A glutamate sits on a loop of halocyanin, a blue copper protein, here from Halomarina oriensis. Just before it come a valine and a proline, so a negative charge borders a nonpolar patch. What should an antibody offer such a surface?

The target sequence: MVGTVVVRGAEGNAPSAPTVVRPETDHVVQMTPDSFVPETLTVEVGASVGWVNGTGIAHSVTASEGRIPDEAAYFASGGFENEDAARADWEGPREGDVTHDQPYTHTFETPGEYDYFCILHEESMRGTVRVTD

The starting antibody Fv: VH: EVQLVQSGAELKKPGESLKISCKASGYITDFTIIVWVRQMPGEGLEWMGSIFFHYEETRYSLSFEGRVTFSVDKSTTTAYLQWSSLKVSDSAIYYCARLDALYEDEESLYPWGQGTLVTVSS VL: DIVMTQSPSSLSASVGDRVTITCRASQSIYNYLNWYQQKPGKAPKVLIYAASNLQSGIPSRFSGSGSGSHFTLTISSLQPEDFATYYCQESFSIFSSTFGQGTKVEIK

Predicted structure:
Amino acid sequence: MVGTVVVRGAEGNAPSAPTVVRPETDHVVQMTPDSFVPETLTVEVGASVGWVNGTGIAHSVTASEGRIPDEAAYFASGGFENEDAARADWEGPREGDVTHDQPYTHTFETPGEYDYFCILHEESMRGTVRVTD
Amino acid sequence: EVQLVQSGAELKKPGESLKISCKASGYITDFTIIVWVRQMPGEGLEWMGSIFFHYEETRYSLSFEGRVTFSVDKSTTTAYLQWSSLKVSDSAIYYCARLDALYEDEESLYPWGQGTLVTVSS
Amino acid sequence: DIVMTQSPSSLSASVGDRVTITCRASQSIYNYLNWYQQKPGKAPKVLIYAASNLQSGIPSRFSGSGSGSHFTLTISSLQPEDFATYYCQESFSIFSSTFGQGTKVEIK
């Protein structure tokens, strides 16, 4: 994983906010307390995407199995092979938690739409990557 | 340092269309969001919605969805608020404000535009 | 949407008084709460961000406290230039955020 340290803007007070590691990917998706920003991201085949969590709130990036292209590799923060494994991790060690110093990255090789979500906030925190030829 | 300069006051009739602007100067990041806020005469601040400047993703509050349209022109670093058909009840001051989604202290609205007074009367 | 309830709606106080304004959220918003001051005819300006952090350039008589769903803004010694309306705003829901209804502070 390759990241870039992003320094907070000059606010004049003590630099108490955590340093966010920004990955050196073609695109970056920001995780807020309750959302992915942008919620829908369109990229070209072969593009890399990094997910950055600058909050103190636990979040995962978890592909919705069955809502990604049939020939695409499954993706989840923590490196799990399927949705069941990603969910099981969340009941245990939470190695899929994306933290301010551990962004998640993925490179999209297959055209199509990829739906994903945060396990902890499944009802409201969802995103889509659209991969075009 | 970012500044937001809004277009001038508007006097309109019901049913007319209108597009007001919010021009950003200074550095705009990939995570800059422009927020639109309405303030009706003698009332408080109402969050209308937002537009993610770089990716042009919009989100409207329920009260404003279908009522207004947000857009941006990246070449001029300008955000727009637009009505297709104004009502008298749209008379208000409209502010734009900047939000950067990357940092906690950037999640406050800073800076604000000076506001655009829109008056709709027959 | 998260409902933000401010109290009081208005108050009158003398120069030098300690003023406290409260804001309650309909759910936990952790420390994602900002305070703004708006003077007549002017755009709002941020006073406090992340519940308790004083914005650069804001006098130290302003302070914020609280977390979860209950927050306060305190003006330790009210000054004539503090005549304004004060708003809280939750920054938890970045796309559908809400403001409290405001507190008008009048100087006696």

Binder residues are marked VH or VL and numbered sequentially along each chain, not by an antibody scheme. Every structure and binding outcome here is predicted, and none is measured.

Our glutamate is target E39, and its neighbors are V37 and P38. Each step is compared with the reference, the best design so far, beginning with the starting Fv.

## Step 1: VH Y55V and R59K

In CDR-H2, VH Y55 rests on target P38 and L41, while VH R59 forms a salt bridge with target E39. Do Y55V and R59K together improve complementarity?

Result: No, predicted binding worsens sharply, and the binder cannot be placed reliably. Valine lacks the ring's reach and lysine presents its charge differently, so either mutation could be responsible.

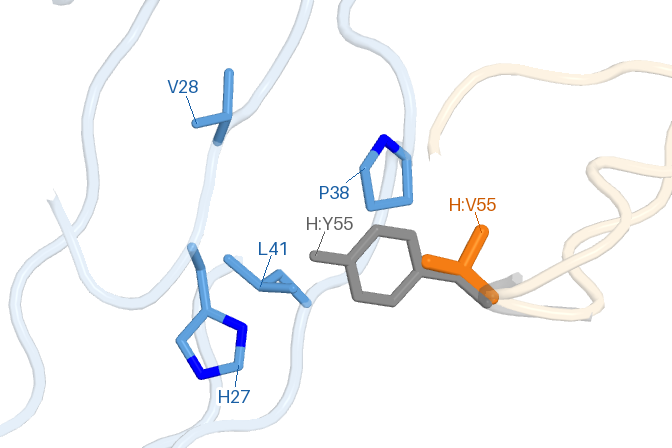
VH Y55V overlaid on the reference pose, with the old side chain gray, the new one orange, and target H27, V28, P38 and L41 blue. The close-ups each come from a single predicted structure, whose polar contacts are dashed; the text counts only contacts that most of the models share.

## Step 2: VL L54D and I94L

VL L54 in CDR-L2 makes no steady contact, and VL I94 in CDR-L3 lies against target T32. Would L54D with I94L bind any differently from the reference?

Result: Yes, far more weakly in the prediction, with no dependable pose. Moving the side-chain branch may spoil the fit at target T32, or the new charge may disturb CDR-L2.

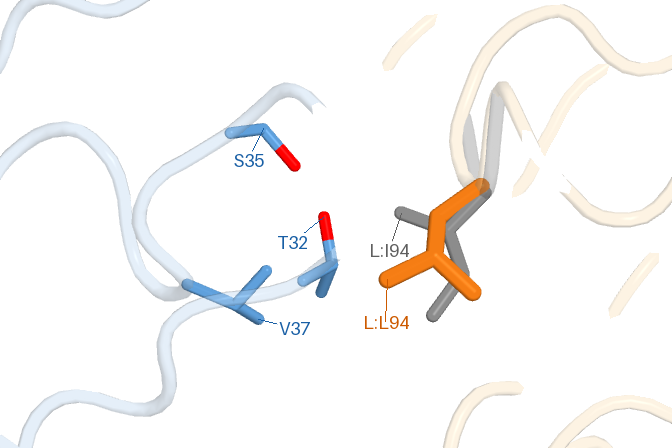
VL I94L overlaid on the reference pose, beside target T32, S35 and V37.

## Step 3: VH A101L

VH A101 in CDR-H3 only grazes target Q30. What happens when the binder carries A101L?

Result: Predicted binding improves, and this becomes the reference. Leucine packs against target Q30 and V37, probably filling space that alanine leaves empty. The pose shifts, adding hydrogen bonds from VH Y55 to target H27 and from VH E57 to the backbone of target T40, while VL Y32 leaves target I57.

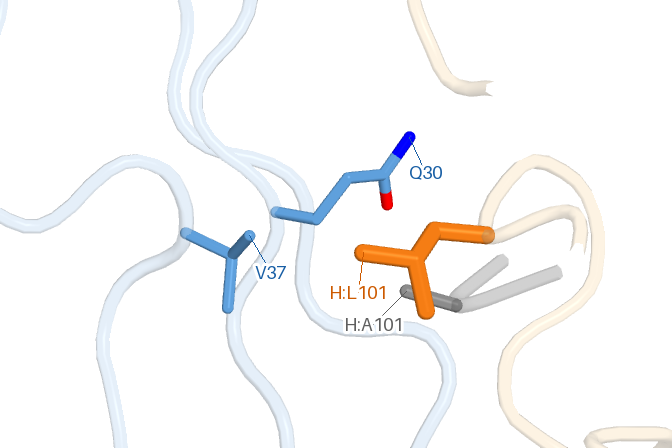
VH A101L beside target Q30 and V37.

## Step 4: VH T29F

VH T29 in CDR-H1 has no steady hold on the target. Would T29F make a stronger or a weaker candidate?

Result: Much weaker, the prediction suggests, and no reliable pose emerges. Target contacts do not explain this; perhaps the bulky ring distorts the loop.

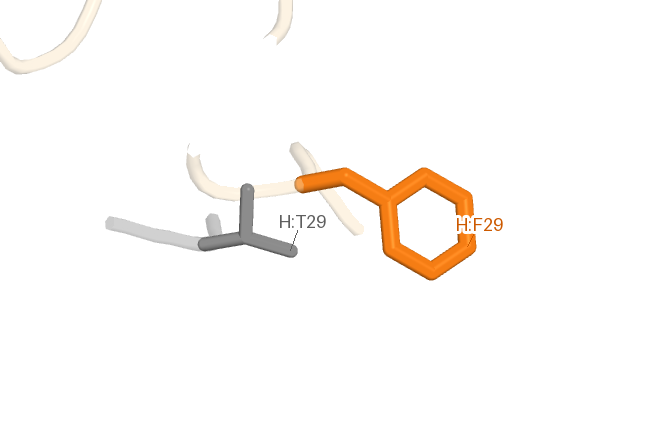
VH T29F, with no target residue near enough to draw.

## Step 5: VH E106D

VH E106 in CDR-H3 also lacks a steady partner. What is the likely effect of E106D?

Result: Likely no real change in computed binding, so the reference stays. Aspartate keeps the charge and merely brushes target R8, apparently too lightly to matter.

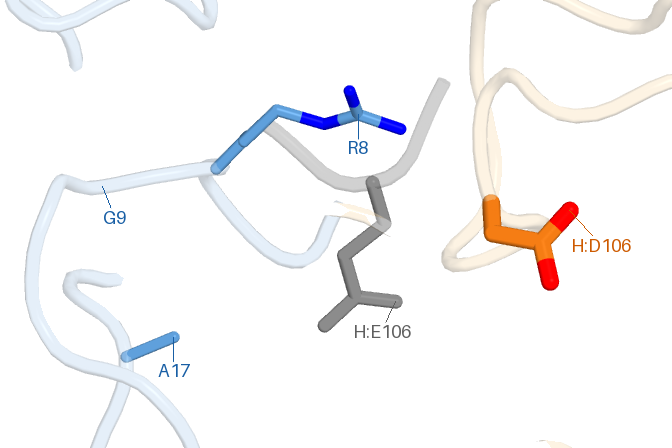
VH E106D near target R8, G9 and A17.

## Step 6: VL F92I

VL F92 in CDR-L3 lies against target P33. Does F92I improve the fit?

Result: No, modelled binding worsens greatly, leaving the pose uncertain. Aromatic rings pack well on proline, and in these surroundings a branched side chain may be a poor substitute.

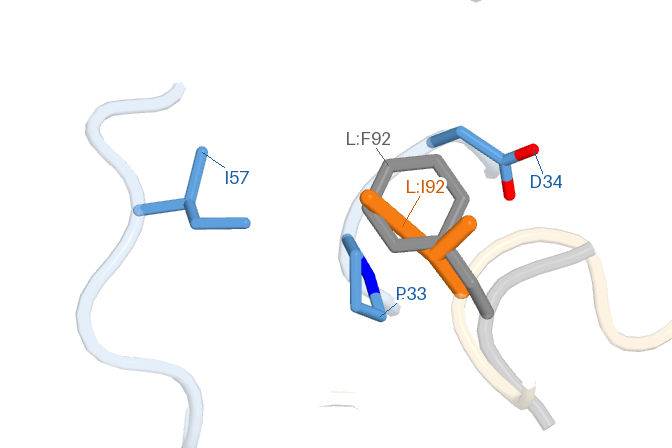
VL F92I with target P33, D34 and I57.

## Step 7: VL Y32T and S56Y

VL Y32 in CDR-L1 touches target P33 and T55, whereas VL S56 in CDR-L2 has no steady contact. Would Y32T with S56Y bind any differently?

Result: Yes, it is predicted to bind far more weakly. The threonine keeps target P33 but loses T55, and the new tyrosine reaches target V7 and G9. In the shifted pose, VH E57 stops packing on target P38 and E39, and VH Y55 loses its bond to target H27. Loosening CDR-H2 may outweigh the gains, though neither mutation can be blamed alone.

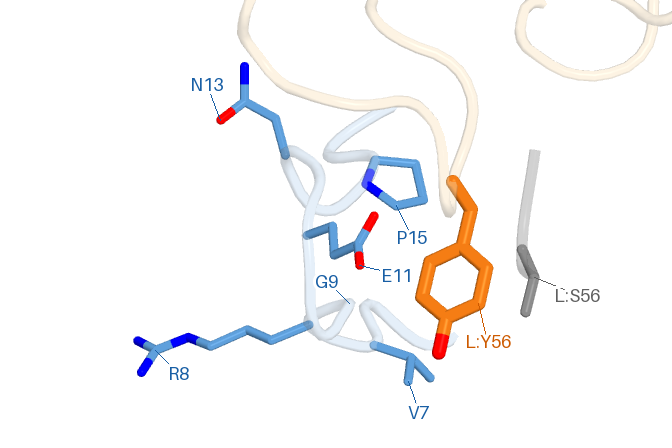
VL S56Y near target V7, R8 and G9.

## Step 8: VH R59N

VH R59 both leans on target E39 and pairs with its charge. What happens with R59N?

Result: Predicted binding deteriorates severely, with no trustworthy pose. Short, neutral asparagine cannot form the salt bridge, and may leave repulsion between VH E57 and target E39 uncompensated.

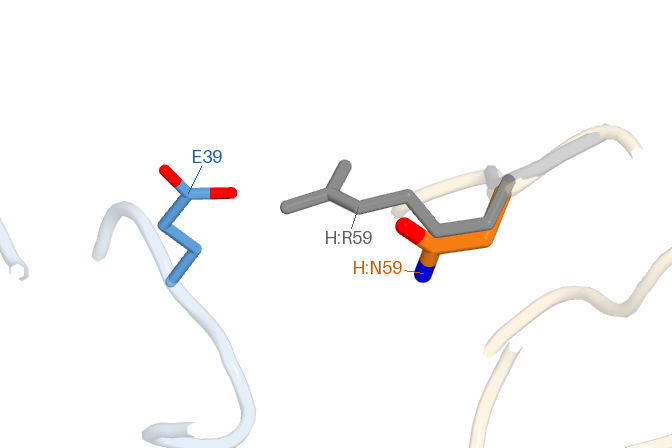
VH R59N overlaid on the reference pose, beside target E39.

## Step 9: VL Y30Q

VL Y30 in CDR-L1 rests against target I57. Would Y30Q be a stronger or a weaker candidate?

Result: Far weaker, by prediction, and its placement is unresolved. A flexible, polar glutamine probably cannot cover the nonpolar isoleucine as a ring does.

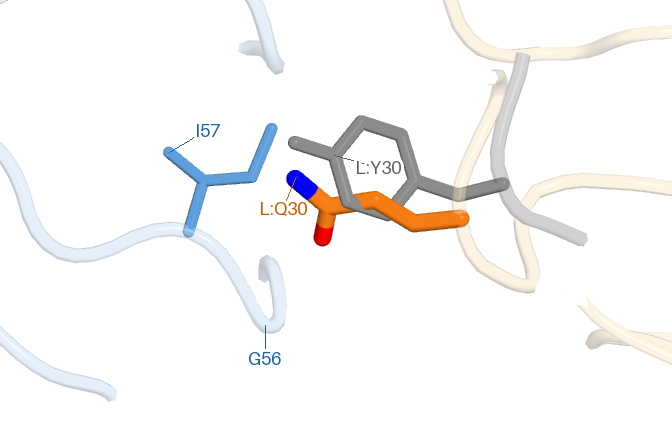
VL Y30Q with target G56 and I57.

## Step 10: VH D30E and VL F95Y

VH D30 in CDR-H1 has no steady contact, while VL F95 in CDR-L3 sits on target S35 and V37. What is the likely effect of VH D30E with VL F95Y?

Result: A gain in predicted binding, and both mutations join the reference. As the pose shifts, the longer VH E30 forms a salt bridge with target R22. VL Y95 keeps the ring's contacts, adds target E39, and hydrogen-bonds to the backbone of target F36 and E39. Either mutation, or both, could supply the gain.

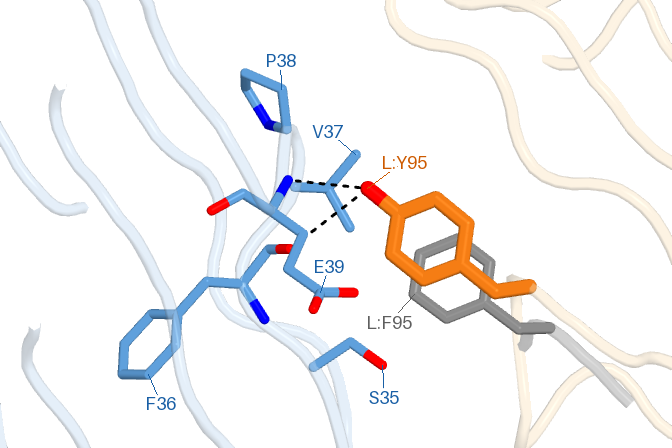
VL F95Y alongside target S35, F36, V37, P38 and E39.

## Step 11: VH F52Q

VH F52 in CDR-H2 covers target V37 and P38. Does F52Q improve complementarity?

Result: No, computed binding is about unchanged, and the reference stands. Glutamine only skims target Q30 and V37. The pose shifts, with VH Y55 gaining a hydrogen bond to the backbone of target V28 and VL Y95 losing its bond to target E39. The phenylalanine ring seems dispensable.

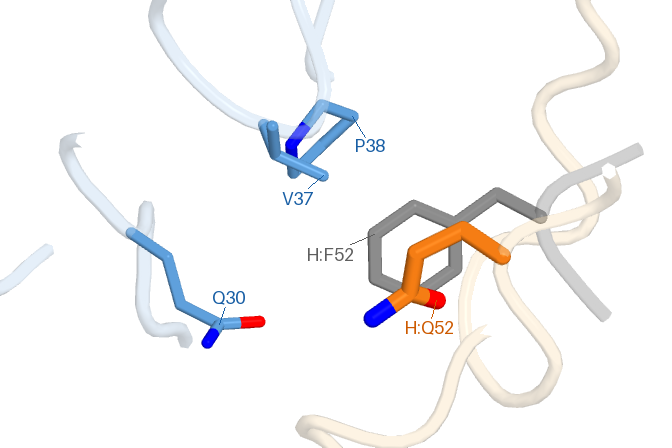
VH F52Q near target Q30, V37 and P38.

## Step 12: VH L102N and VL S93N

VH L102 in CDR-H3 lightly touches target V6 and Q30, and VL S93 in CDR-L3 hydrogen-bonds to target D34. Would VH L102N with VL S93N bind any differently?

Result: Yes, much more weakly, as modelled. In a shifted pose, VH N102 grazes target R22, and VL N93 trades the hydrogen bond for packing on target P33 and T55. Losing the nonpolar leucine may be costly, or the VL asparagine may displace its loop; this step cannot separate them.

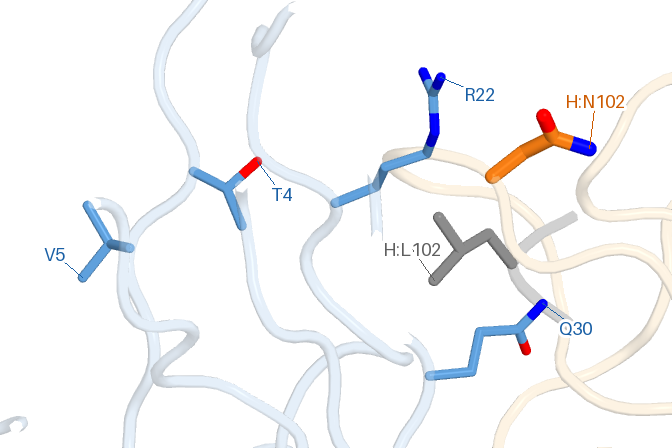
VH L102N near target T4, V5, R22 and Q30.

## Step 13: VH F52L

VH F52 still lies over target V37 and P38. What happens when the binder carries F52L?

Result: Binding is expected to improve, giving a new reference. Leucine keeps both contacts, while VH F31 gains packing on target V37, VH L101 on target T32, and VH Y103 on target V28. The VH E30 salt bridge, the VH Y55 bond to target H27 and VH L101 packing on target Q30 are lost. A smaller but still nonpolar side chain may let its neighbors settle closer.

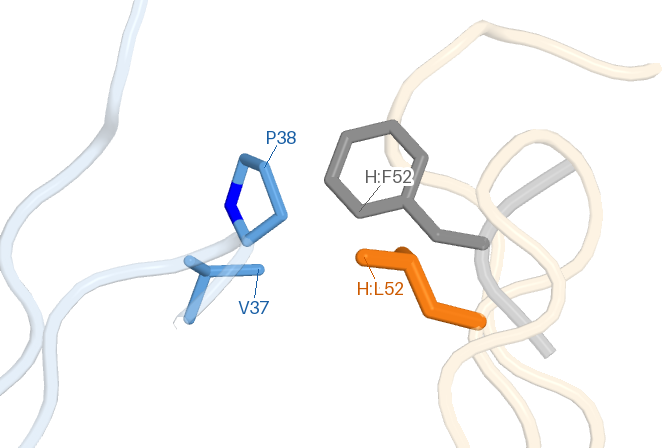
VH F52L beside target V37 and P38.

## Step 14: VH D105G and VL S93Q

VH D105 in CDR-H3 forms a salt bridge with target R8, and VL S93 bonds to target D34. Would VH D105G with VL S93Q be stronger or weaker?

Result: Neither; it seems equivalent in the prediction and is not kept. Glycine gives up target R8, as do VL N31 and Y32, and glutamine packs on target D34 without the bond. The shifted pose may compensate through new hydrogen bonds from the VH Y103 backbone to target Q30 and G54.

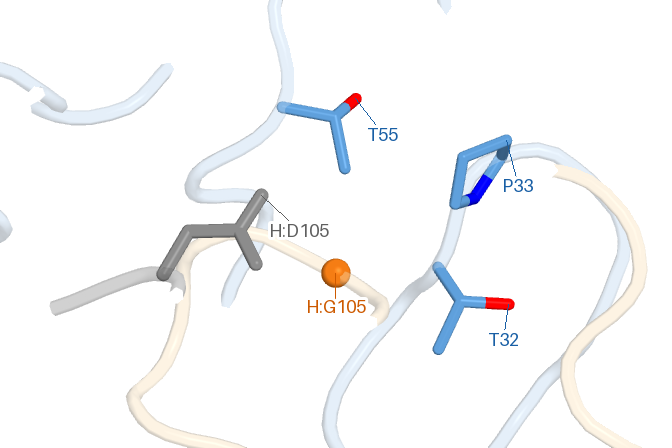
VH D105G, with the reference binder overlaid on the new pose, near target T32, P33 and T55.

## Step 15: VL S91Y and F92I

In CDR-L3, VL S91 hydrogen-bonds to target R8, and VL F92 rests on target P33. What is the likely effect of S91Y with F92I?

Result: Likely no real change in predicted binding, and neither is carried forward. Tyrosine finds no steady contact, while isoleucine retains target P33. The pose shifts, VH D105 releases target R8, and the VH Y103 backbone bonds to target Q30. Compare step 6: the cost of F92I appears to depend on context, whether S91Y or the mutations adopted since.

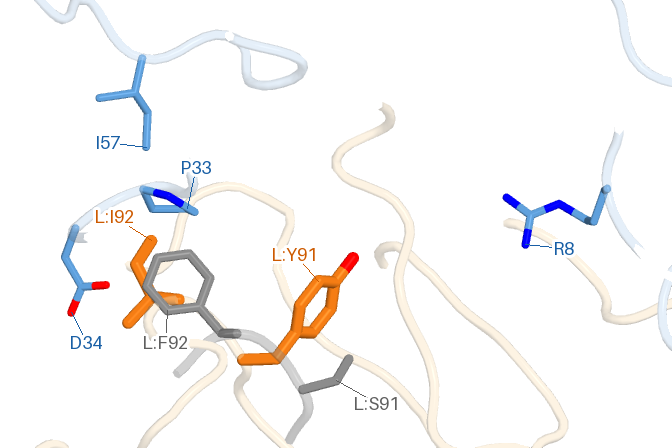
VL S91Y and F92I with target R8, P33, D34 and I57.

## What does this target want?

The best design carries VH D30E, F52L and A101L with VL F95Y, and is predicted to bind far better than the start.

Its sequence: VH: EVQLVQSGAELKKPGESLKISCKASGYITEFTIIVWVRQMPGEGLEWMGSILFHYEETRYSLSFEGRVTFSVDKSTTTAYLQWSSLKVSDSAIYYCARLDLLYEDEESLYPWGQGTLVTVSS VL: DIVMTQSPSSLSASVGDRVTITCRASQSIYNYLNWYQQKPGKAPKVLIYAASNLQSGIPSRFSGSGSGSHFTLTISSLQPEDFATYYCQESFSIYSSTFGQGTKVEIK

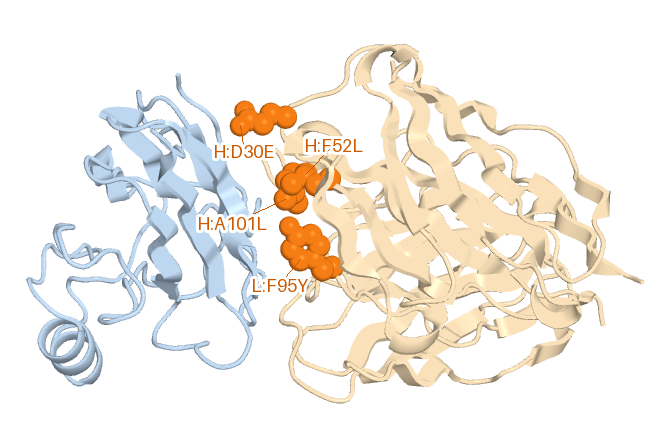
The final complex, with the target pale blue, the binder pale orange, and side chains that differ from the start as orange spheres.

The predictions favor nonpolar cover around target V37 and P38: leucine at VH 52 and 101, flanked by rings at VH 31 and 55. They favor arginine at VH 59 opposite target E39, and tyrosine at VL 30 against target I57. Tyrosine at VL 95 and glutamate at VH 30 are supported only as a pair.

At target P33, phenylalanine is the safer choice for VL 92, although isoleucine is tolerated in one setting. Target R8 draws acidic partners at VH 105 and 107, but the VH 105 bridge appears exchangeable for contacts elsewhere, as does the VL 93 bond to target D34.

The predictions argue against removing the charge at VH 59, replacing the VL 30 ring with a polar side chain, or putting a bulky ring at VH 29. On the less direct evidence of paired mutations, they also favor leaving VH Y55 and L102 and VL Y32 and I94 in place.